Designing a Minibinder for FlgN

The target is the FlgN protein from Pandoraea.

Target sequence: MNASDQGRRRACVARIVADVEADLEDYRRLIATLDALHRALTDESLDALARTHDTALQLVGRLRARARRRVQCLEQAFGETSANTMTPVMRWLAADAREAYQTFATRWDALQALAARCKAVNARNLRDIGAKLQMLDVVLSPASATYAPQR

Starting binder: MEEEEDEEERKSGLGWERSFERAILRNLMLTVKILRKKAERKALKSGKDDDEAKELIEKMEKVLESAEKKVLEFMKEMEEDEEEEEEEEEE

Here is the predicted structure of the unmutated complex.
């Protein structure tokens, strides 16, 4: 491997490591934003809804942009076209220093767990929203309010 | 040292992130739908307070329409990105 290739790989790995740190923060903020969205619905606050919508879109946009950049980095540094593998980065770090590998592997695992937690919070909100929509449909249909054969 | 356990940790492609992102966007669209239905409920209950209820409903519709447009534009951008990525993967 020549010096140009090693420099490119080092820059890619450094960017990915930094982006994982930013992703961790943004997923934590997104969880808080999903909770705030749920409260905005309960309070029927249009201003809070608009703010939490904007915040959620900004966070998802940042997370998405970093994920796309990660794929581009991997392709440029390691020749991989798959968006689903961090194996080259893990091997690069392990060859350089075991402590660097262990630190990043821990952060990557934490990122997966935090994303899963965020997904679970969103799924809970969607379930609650579904129940509320069904109740509102019954109330808003006066002709069928006393009889609603539902499952 | 070979790290066989890394196989699980190498998963993090755009696929799971896209599914998650779409679920969040669906949540945002449903929040718009809920508030519209709540506004309809208020209009039905206060049909005798036409001017005040009418102004509130118009304000709500403007805010909700703006939020909806932003989410739909974001979804359109996601779909365009996914089409480009699928073409590259078929190489």
């Amino acid at each position: 491997m020549n010096a140009s290739d090693q420099g490119r790989r080092r820059a890619c790995v450094a960017r990915i490591v930094a982006d994982v740190e930013a992703d961790l923060e943004d997923y934590r903020r997104l969880i808080a934003t999903l909770d705030a969205l749920h409260r905005a619905l309960t309070d029927e606050s249009l201003d809070a809804l608009a703010r939490t919508h904007d915040t959620a879109l900004q966070l998802v946009g940042r997370l998405r942009a970093r994920a796309r950049r990660r794929v581009q980095c991997l392709e440029q540094a390691f020749g991989e076209t798959s968006a689903n593998t961090m194996t080259p980065v893990m091997r690069w770090l392990a060859a350089d220093a075991r402590e660097a590998y262990q630190t990043f592997a821990t952060r990557w695992d934490a990122l997966q767990a935090l994303a899963a937690r965020c997904k679970a919070v969103n799924a809970r909100n969607l379930r609650d929203i579904g129940a509320k929509l069904q109740m509102l449909d019954v109330v808003l249909s006066p002709a069928s309010a006393t009889y609603a054969p539902q499952r | 040292m070979e790290e066989e356990e890394d196989e699980e940790e190498r998963k993090s492609g755009l696929g799971w992130e896209r599914s998650f992102e779409r679920a969040i966007l669906r949540n945002l669209m449903l929040t718009v739908k809920i508030l519209r239905k709540k506004a309809e409920r208020k209009a039905l209950k206060s049909g005798k307070d036409d001017d005040e209820a009418k102004e509130l409903i118009e304000k709500m519709e403007k805010v909700l329409e703006s939020a909806e447009k932003k989410v739909l534009e974001f979804m359109k951008e996601m779909e365009e990105d996914e089409e480009e990525e699928e073409e590259e993967e078929e190489e």

Every structure here is computed, and every verdict on binding is a prediction drawn from the modeled interface, not a measurement.

Trial 1. Problem: Would leucine in place of the binder's Ile34 tighten or loosen the predicted grip on the target? Solution: Tighten it. Both side chains nestle against target Leu41, Ile129, Lys132 and Leu133, so the contacts alone do not explain the gain. Perhaps leucine, branching farther from the backbone, better suits the helix and this largely hydrophobic patch. This variant becomes the parent, the design on which the next change is made.

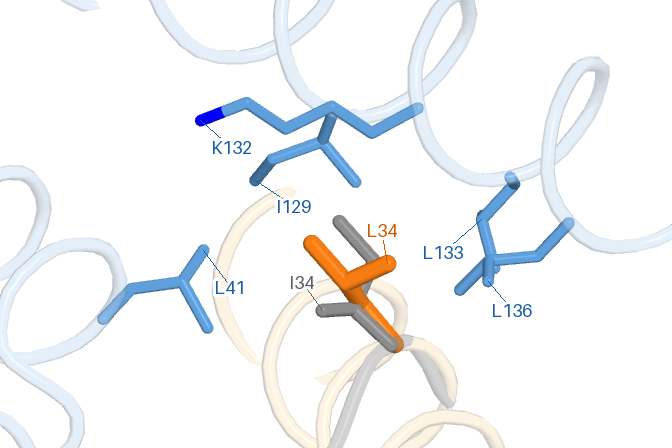
Leucine (orange) in place of binder Ile34 (gray), with target Leu41, Ile129, Lys132, Leu133 and Leu136 in blue. Throughout, dashed lines are the polar contacts of just the one model drawn; the text goes by what most predictions agree on, which may be fewer bonds.

Trial 2. Problem: Does serine in place of the binder's Leu28 reduce its modeled hold on the target? Solution: Yes, sharply. Leucine lies against target His53, Ala56 and Leu57. Serine touches and hydrogen-bonds to His53 but loses the other two, and the binder shifts position. A small polar group apparently cannot replace that hydrophobic bulk. The parent keeps Leu28.

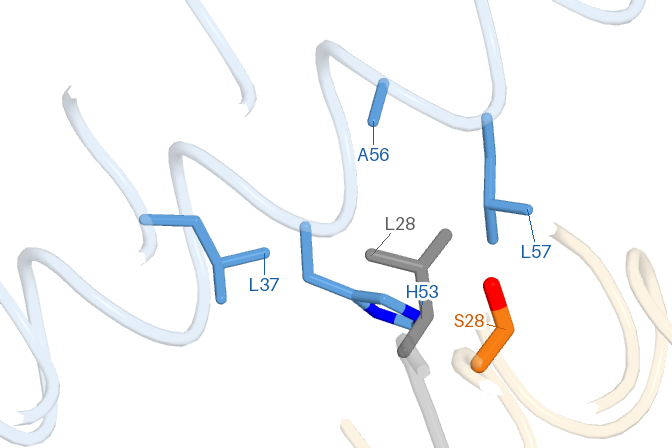
Serine in place of binder Leu28, with target Leu37, His53, Ala56 and Leu57.

Trial 3. Problem: With methionine in place of its Glu21, is the design a poorer binder than the parent? Solution: No, it is predicted to be about equivalent. Glutamate forms a salt bridge with target Arg64, whereas methionine rests against target Val60, Leu63 and Arg64. Among other rearrangements, binder Glu17 gains a salt bridge to target Arg70. Gains and losses seem to cancel, and Glu21 stays.

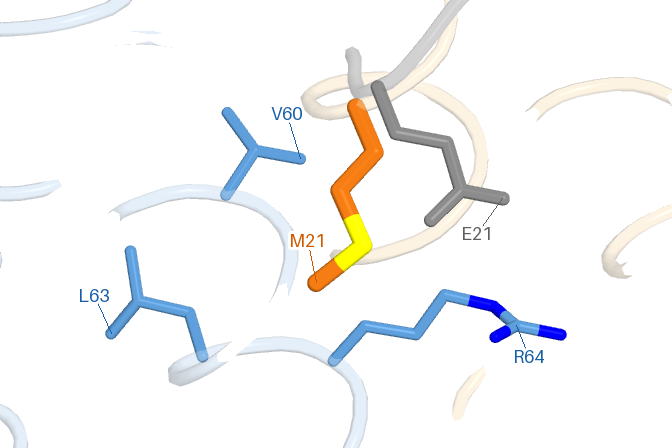
Methionine in place of binder Glu21, with target Val60, Leu63 and Arg64.

Trial 4. Problem: Say we put leucine in place of the binder's Val63. Gain, loss, or no real change in predicted binding? Solution: Loss. Valine only grazes target Leu46 and Ala50, while leucine makes fuller contact with Leu46. That does not explain a loss, though the longer side chain may fit this spot awkwardly. Val63 remains.

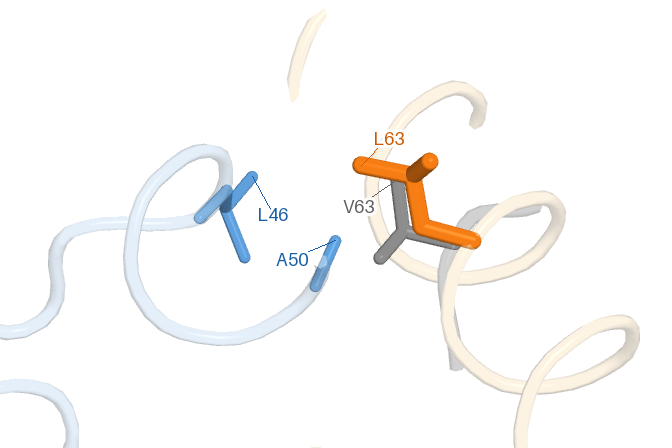
Leucine in place of binder Val63, with target Leu46 and Ala50.

Trial 5. Problem: Would lysine in place of the binder's Ala23 tighten or loosen the computed grip? Solution: Neither, likely. Both residues hydrogen-bond to target Asn122 through the binder's backbone, and lysine's long side chain finds no partner, which probably explains the indifference. The parent retains Ala23.

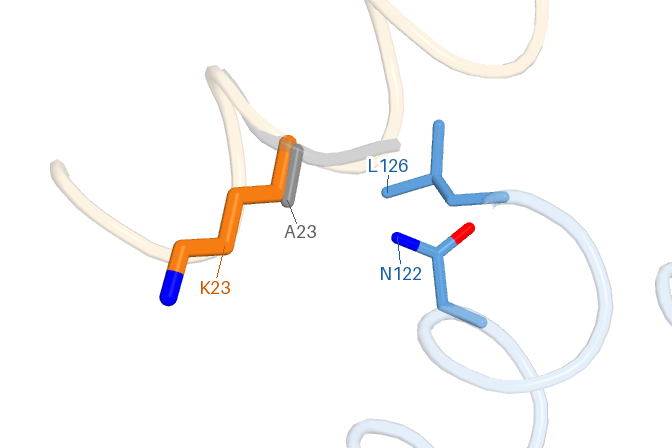
Lysine in place of binder Ala23, with target Asn122 and Leu126.

Trial 6. Problem: Does arginine in place of the binder's Lys38 weaken its hold? Solution: No, the predicted hold becomes firmer. Lysine forms a salt bridge with target Glu44. Arginine instead lies against Glu44 and hydrogen-bonds to the backbone of target Leu41. Its broad guanidinium group, rich in hydrogen-bond donors, may anchor it where lysine cannot. Other contacts move too: binder Thr31 gains contact with target His53, while binder Leu35 loses target Leu41 and Leu49. The new parent carries both Leu34 and Arg38.

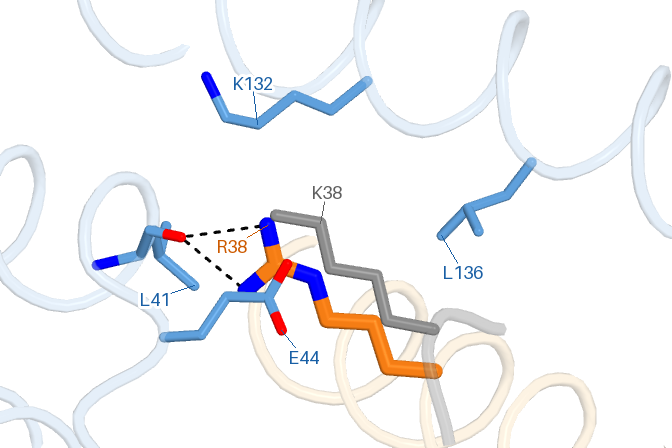
Arginine in place of binder Lys38, with target Leu41, Glu44, Lys132 and Leu136.

Trial 7. Problem: With asparagine in place of its Val32, is the design a poorer binder than the parent? Solution: Yes, it is predicted to be far poorer. Valine just brushes target His53, and asparagine brushes target Leu49 and His53, which hardly accounts for the drop. Nearby, however, binder Leu28 loses its backbone hydrogen bond to target His53, and binder Thr31 parts from target Leu49. Asparagine, polar and a poor helix former, may unsettle this stretch. Val32 stays.

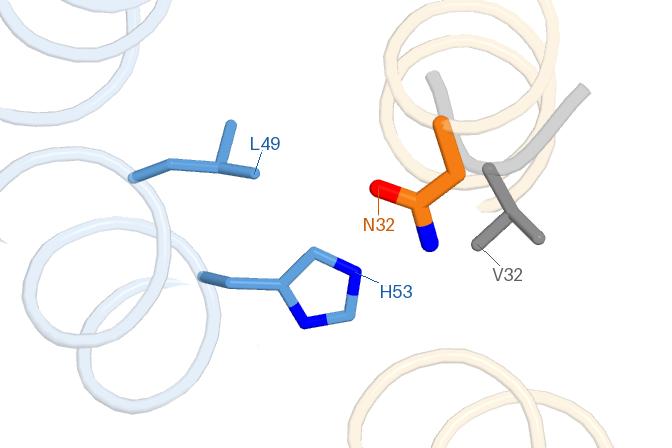
Asparagine in place of binder Val32, with target Leu49 and His53.

Trial 8. Problem: Say we put methionine in place of the binder's Glu21, now alongside Arg38. Gain, loss, or no real change in modeled binding? Solution: No real change. In this parent, glutamate leans on target Val60 and Arg64 without a salt bridge. Methionine keeps both and adds target Leu63, apparently too little to matter. Glu21 is again retained.

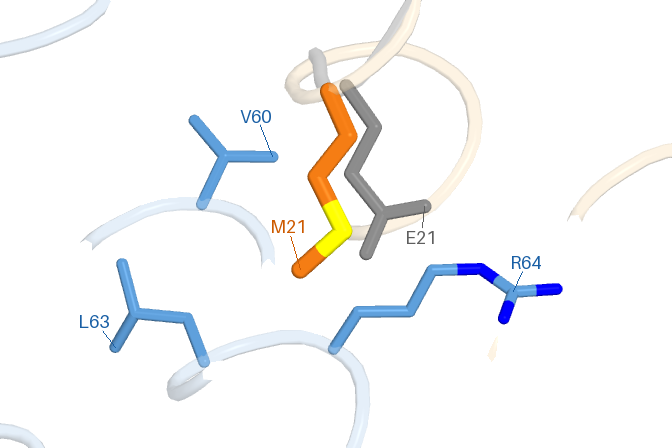
Methionine in place of binder Glu21, beside target Val60, Leu63 and Arg64.

Trial 9. Problem: Would valine in place of the binder's Asn27 tighten or loosen the expected grip? Solution: Probably neither. Asparagine hydrogen-bonds to target Asn122 and touches target Leu126. Valine gives up the bond but sits against both, so nonpolar contact may compensate at this partly polar, partly greasy site. The parent keeps Asn27.

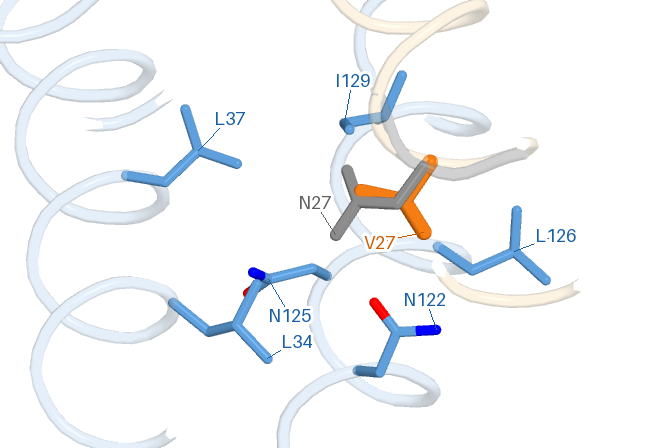
Valine in place of binder Asn27, with target residues including Asn122, Asn125 and Leu126.

Trial 10. Problem: Does glutamate in place of the binder's Arg18 reduce how well it holds on? Solution: No, the predicted hold is essentially unaffected. Neither residue makes lasting contact with the target, so reversing the charge presumably has little to act on. Arg18 remains.

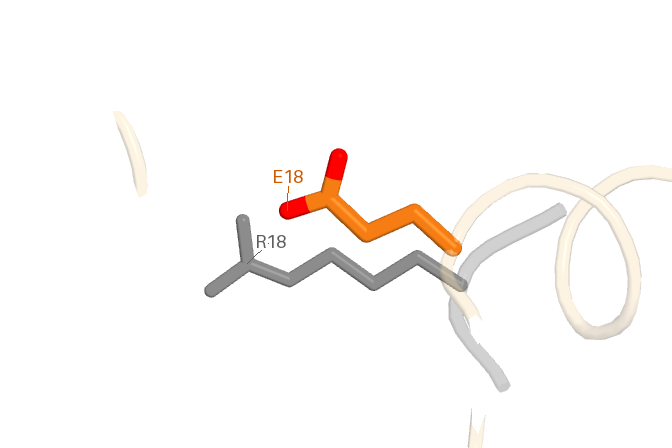
Glutamate in place of binder Arg18, with no target residue close enough to draw.

Trial 11. Problem: With glutamate in place of its Arg22, is the design a poorer binder than the parent? Solution: No, it is modeled as roughly equivalent. Neither side chain steadily engages the target, and a new contact between binder Leu30 and target Leu133 brings no evident benefit. Arg22 stays.

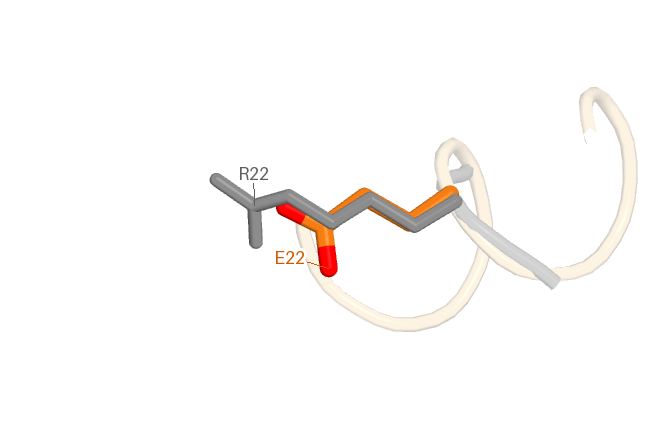
Glutamate in place of binder Arg22, with no target residue near enough to show.

Trial 12. Problem: Say we engineer glutamate in place of the binder's Asp81. Gain, loss, or no real change in predicted binding? Solution: No real change. Either acid forms salt bridges with target Arg64 and Arg68 and rests against Arg68. These flexible arginines can probably accommodate the extra methylene group. The parent retains Asp81.

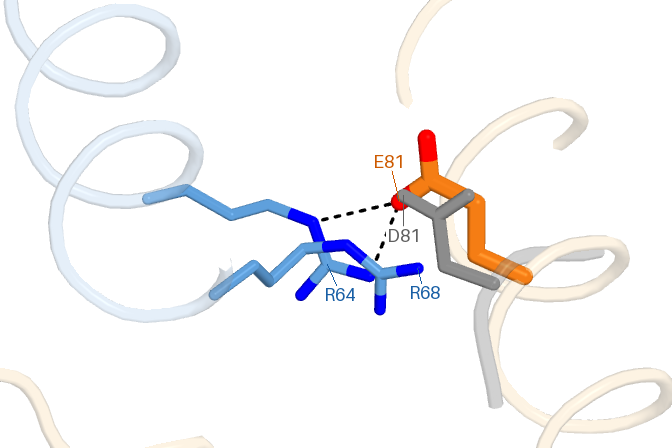
Glutamate in place of binder Asp81, with target Arg64 and Arg68.

Trial 13. Problem: Would proline in place of the binder's Trp16 tighten or loosen the modeled grip? Solution: Neither, likely. Tryptophan lies against target Gln112 and Ala115, whereas proline meets target Tyr27. The large ring thus seems dispensable, and proline may be tolerated because it sits near the start of a helix, where its missing backbone hydrogen matters less. The change is not carried forward.

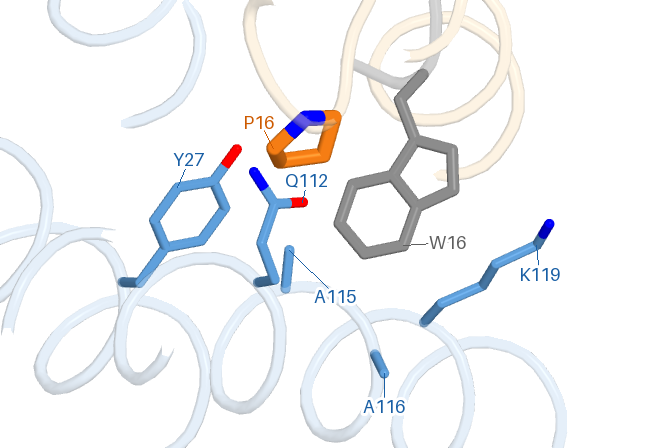
Proline in place of binder Trp16, with target residues including Tyr27, Gln112 and Ala115.

Trial 14. Problem: Does proline in place of the binder's Glu77 lessen its hold on the target? Solution: Yes, the predicted hold is reduced. Glutamate only skims target Arg64, and proline has no lasting target contact. Elsewhere some contacts form and others vanish, including binder Val63 with target Ala50. The likelier cause lies in the backbone: proline may distort the helix that presents binder Phe74, Met78 and Asp81 to the target. Glu77 stays.

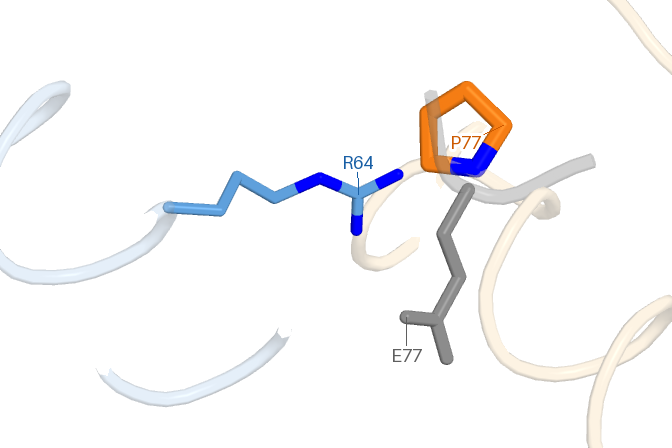
Proline in place of binder Glu77, with target Arg64.

Trial 15. Problem: With methionine in place of its Leu14, is the design a poorer binder than the parent? Solution: No, it is expected to bind about equally well. Both residues touch target Val71, and methionine also reaches target Arg70, while binder Leu34 loses contact with target Leu136. Either hydrophobic side chain seems to serve, and the parent keeps Leu14.

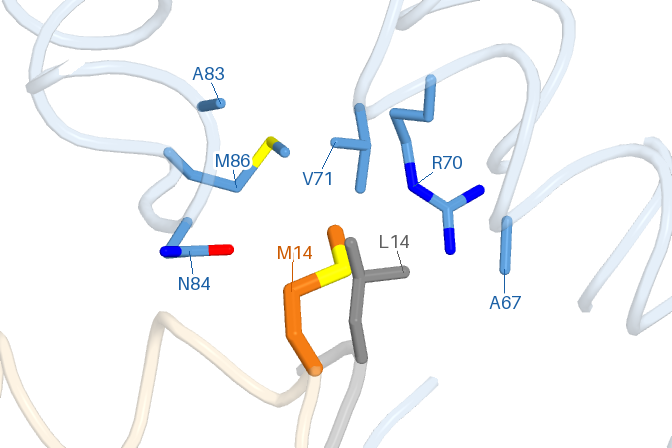
Methionine in place of binder Leu14, with target residues including Ala67, Arg70 and Val71.

The best design overall has leucine in place of Ile34 and arginine in place of Lys38. It is predicted to bind better than the starting design, and its interface is modeled with confidence.

Final binder: MEEEEDEEERKSGLGWERSFERAILRNLMLTVKLLRKRAERKALKSGKDDDEAKELIEKMEKVLESAEKKVLEFMKEMEEDEEEEEEEEEE

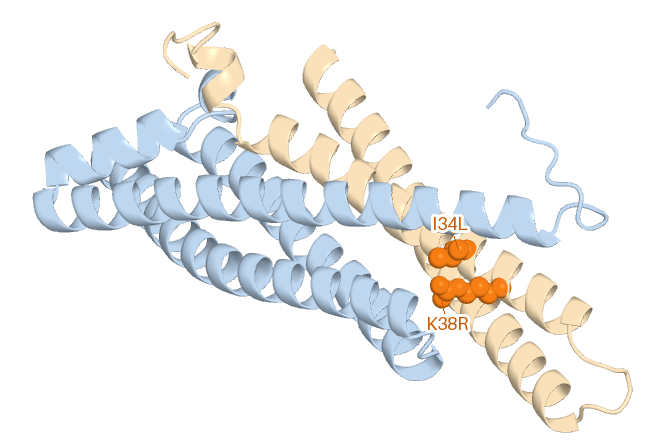
The final complex, with the target in pale blue, the binder in pale orange and its changed side chains, Leu34 and Arg38, as orange spheres.

What, then, does this target want? The predictions favor a helical binder with well-fitted hydrophobic side chains: leucine at binder position 28 against target His53 and Leu57, and leucine at 34 against target Leu41, Lys132, Leu133 and Leu136. They prefer arginine to lysine at binder position 38, reaching the backbone of target Leu41, and valine to leucine at 63, beside target Leu46 and Ala50. Either acid serves at binder position 81, facing target Arg64 and Arg68. Binder Phe20 and Phe74 also lie across the modeled interface, and binder Lys37, Lys70 and Glu85 pair with target Asp137, Asp54 and Arg68, respectively, though no trial tests them.

Binder positions 14, 16, 18, 21, 22, 23 and 27 accept the changes tried without predicted benefit, so an extra contact is no guarantee of improvement. The predictions argue most strongly against serine at 28 and asparagine at 32, both polar replacements for hydrophobic residues, and also against leucine's added bulk at 63 and proline within the helix at 77.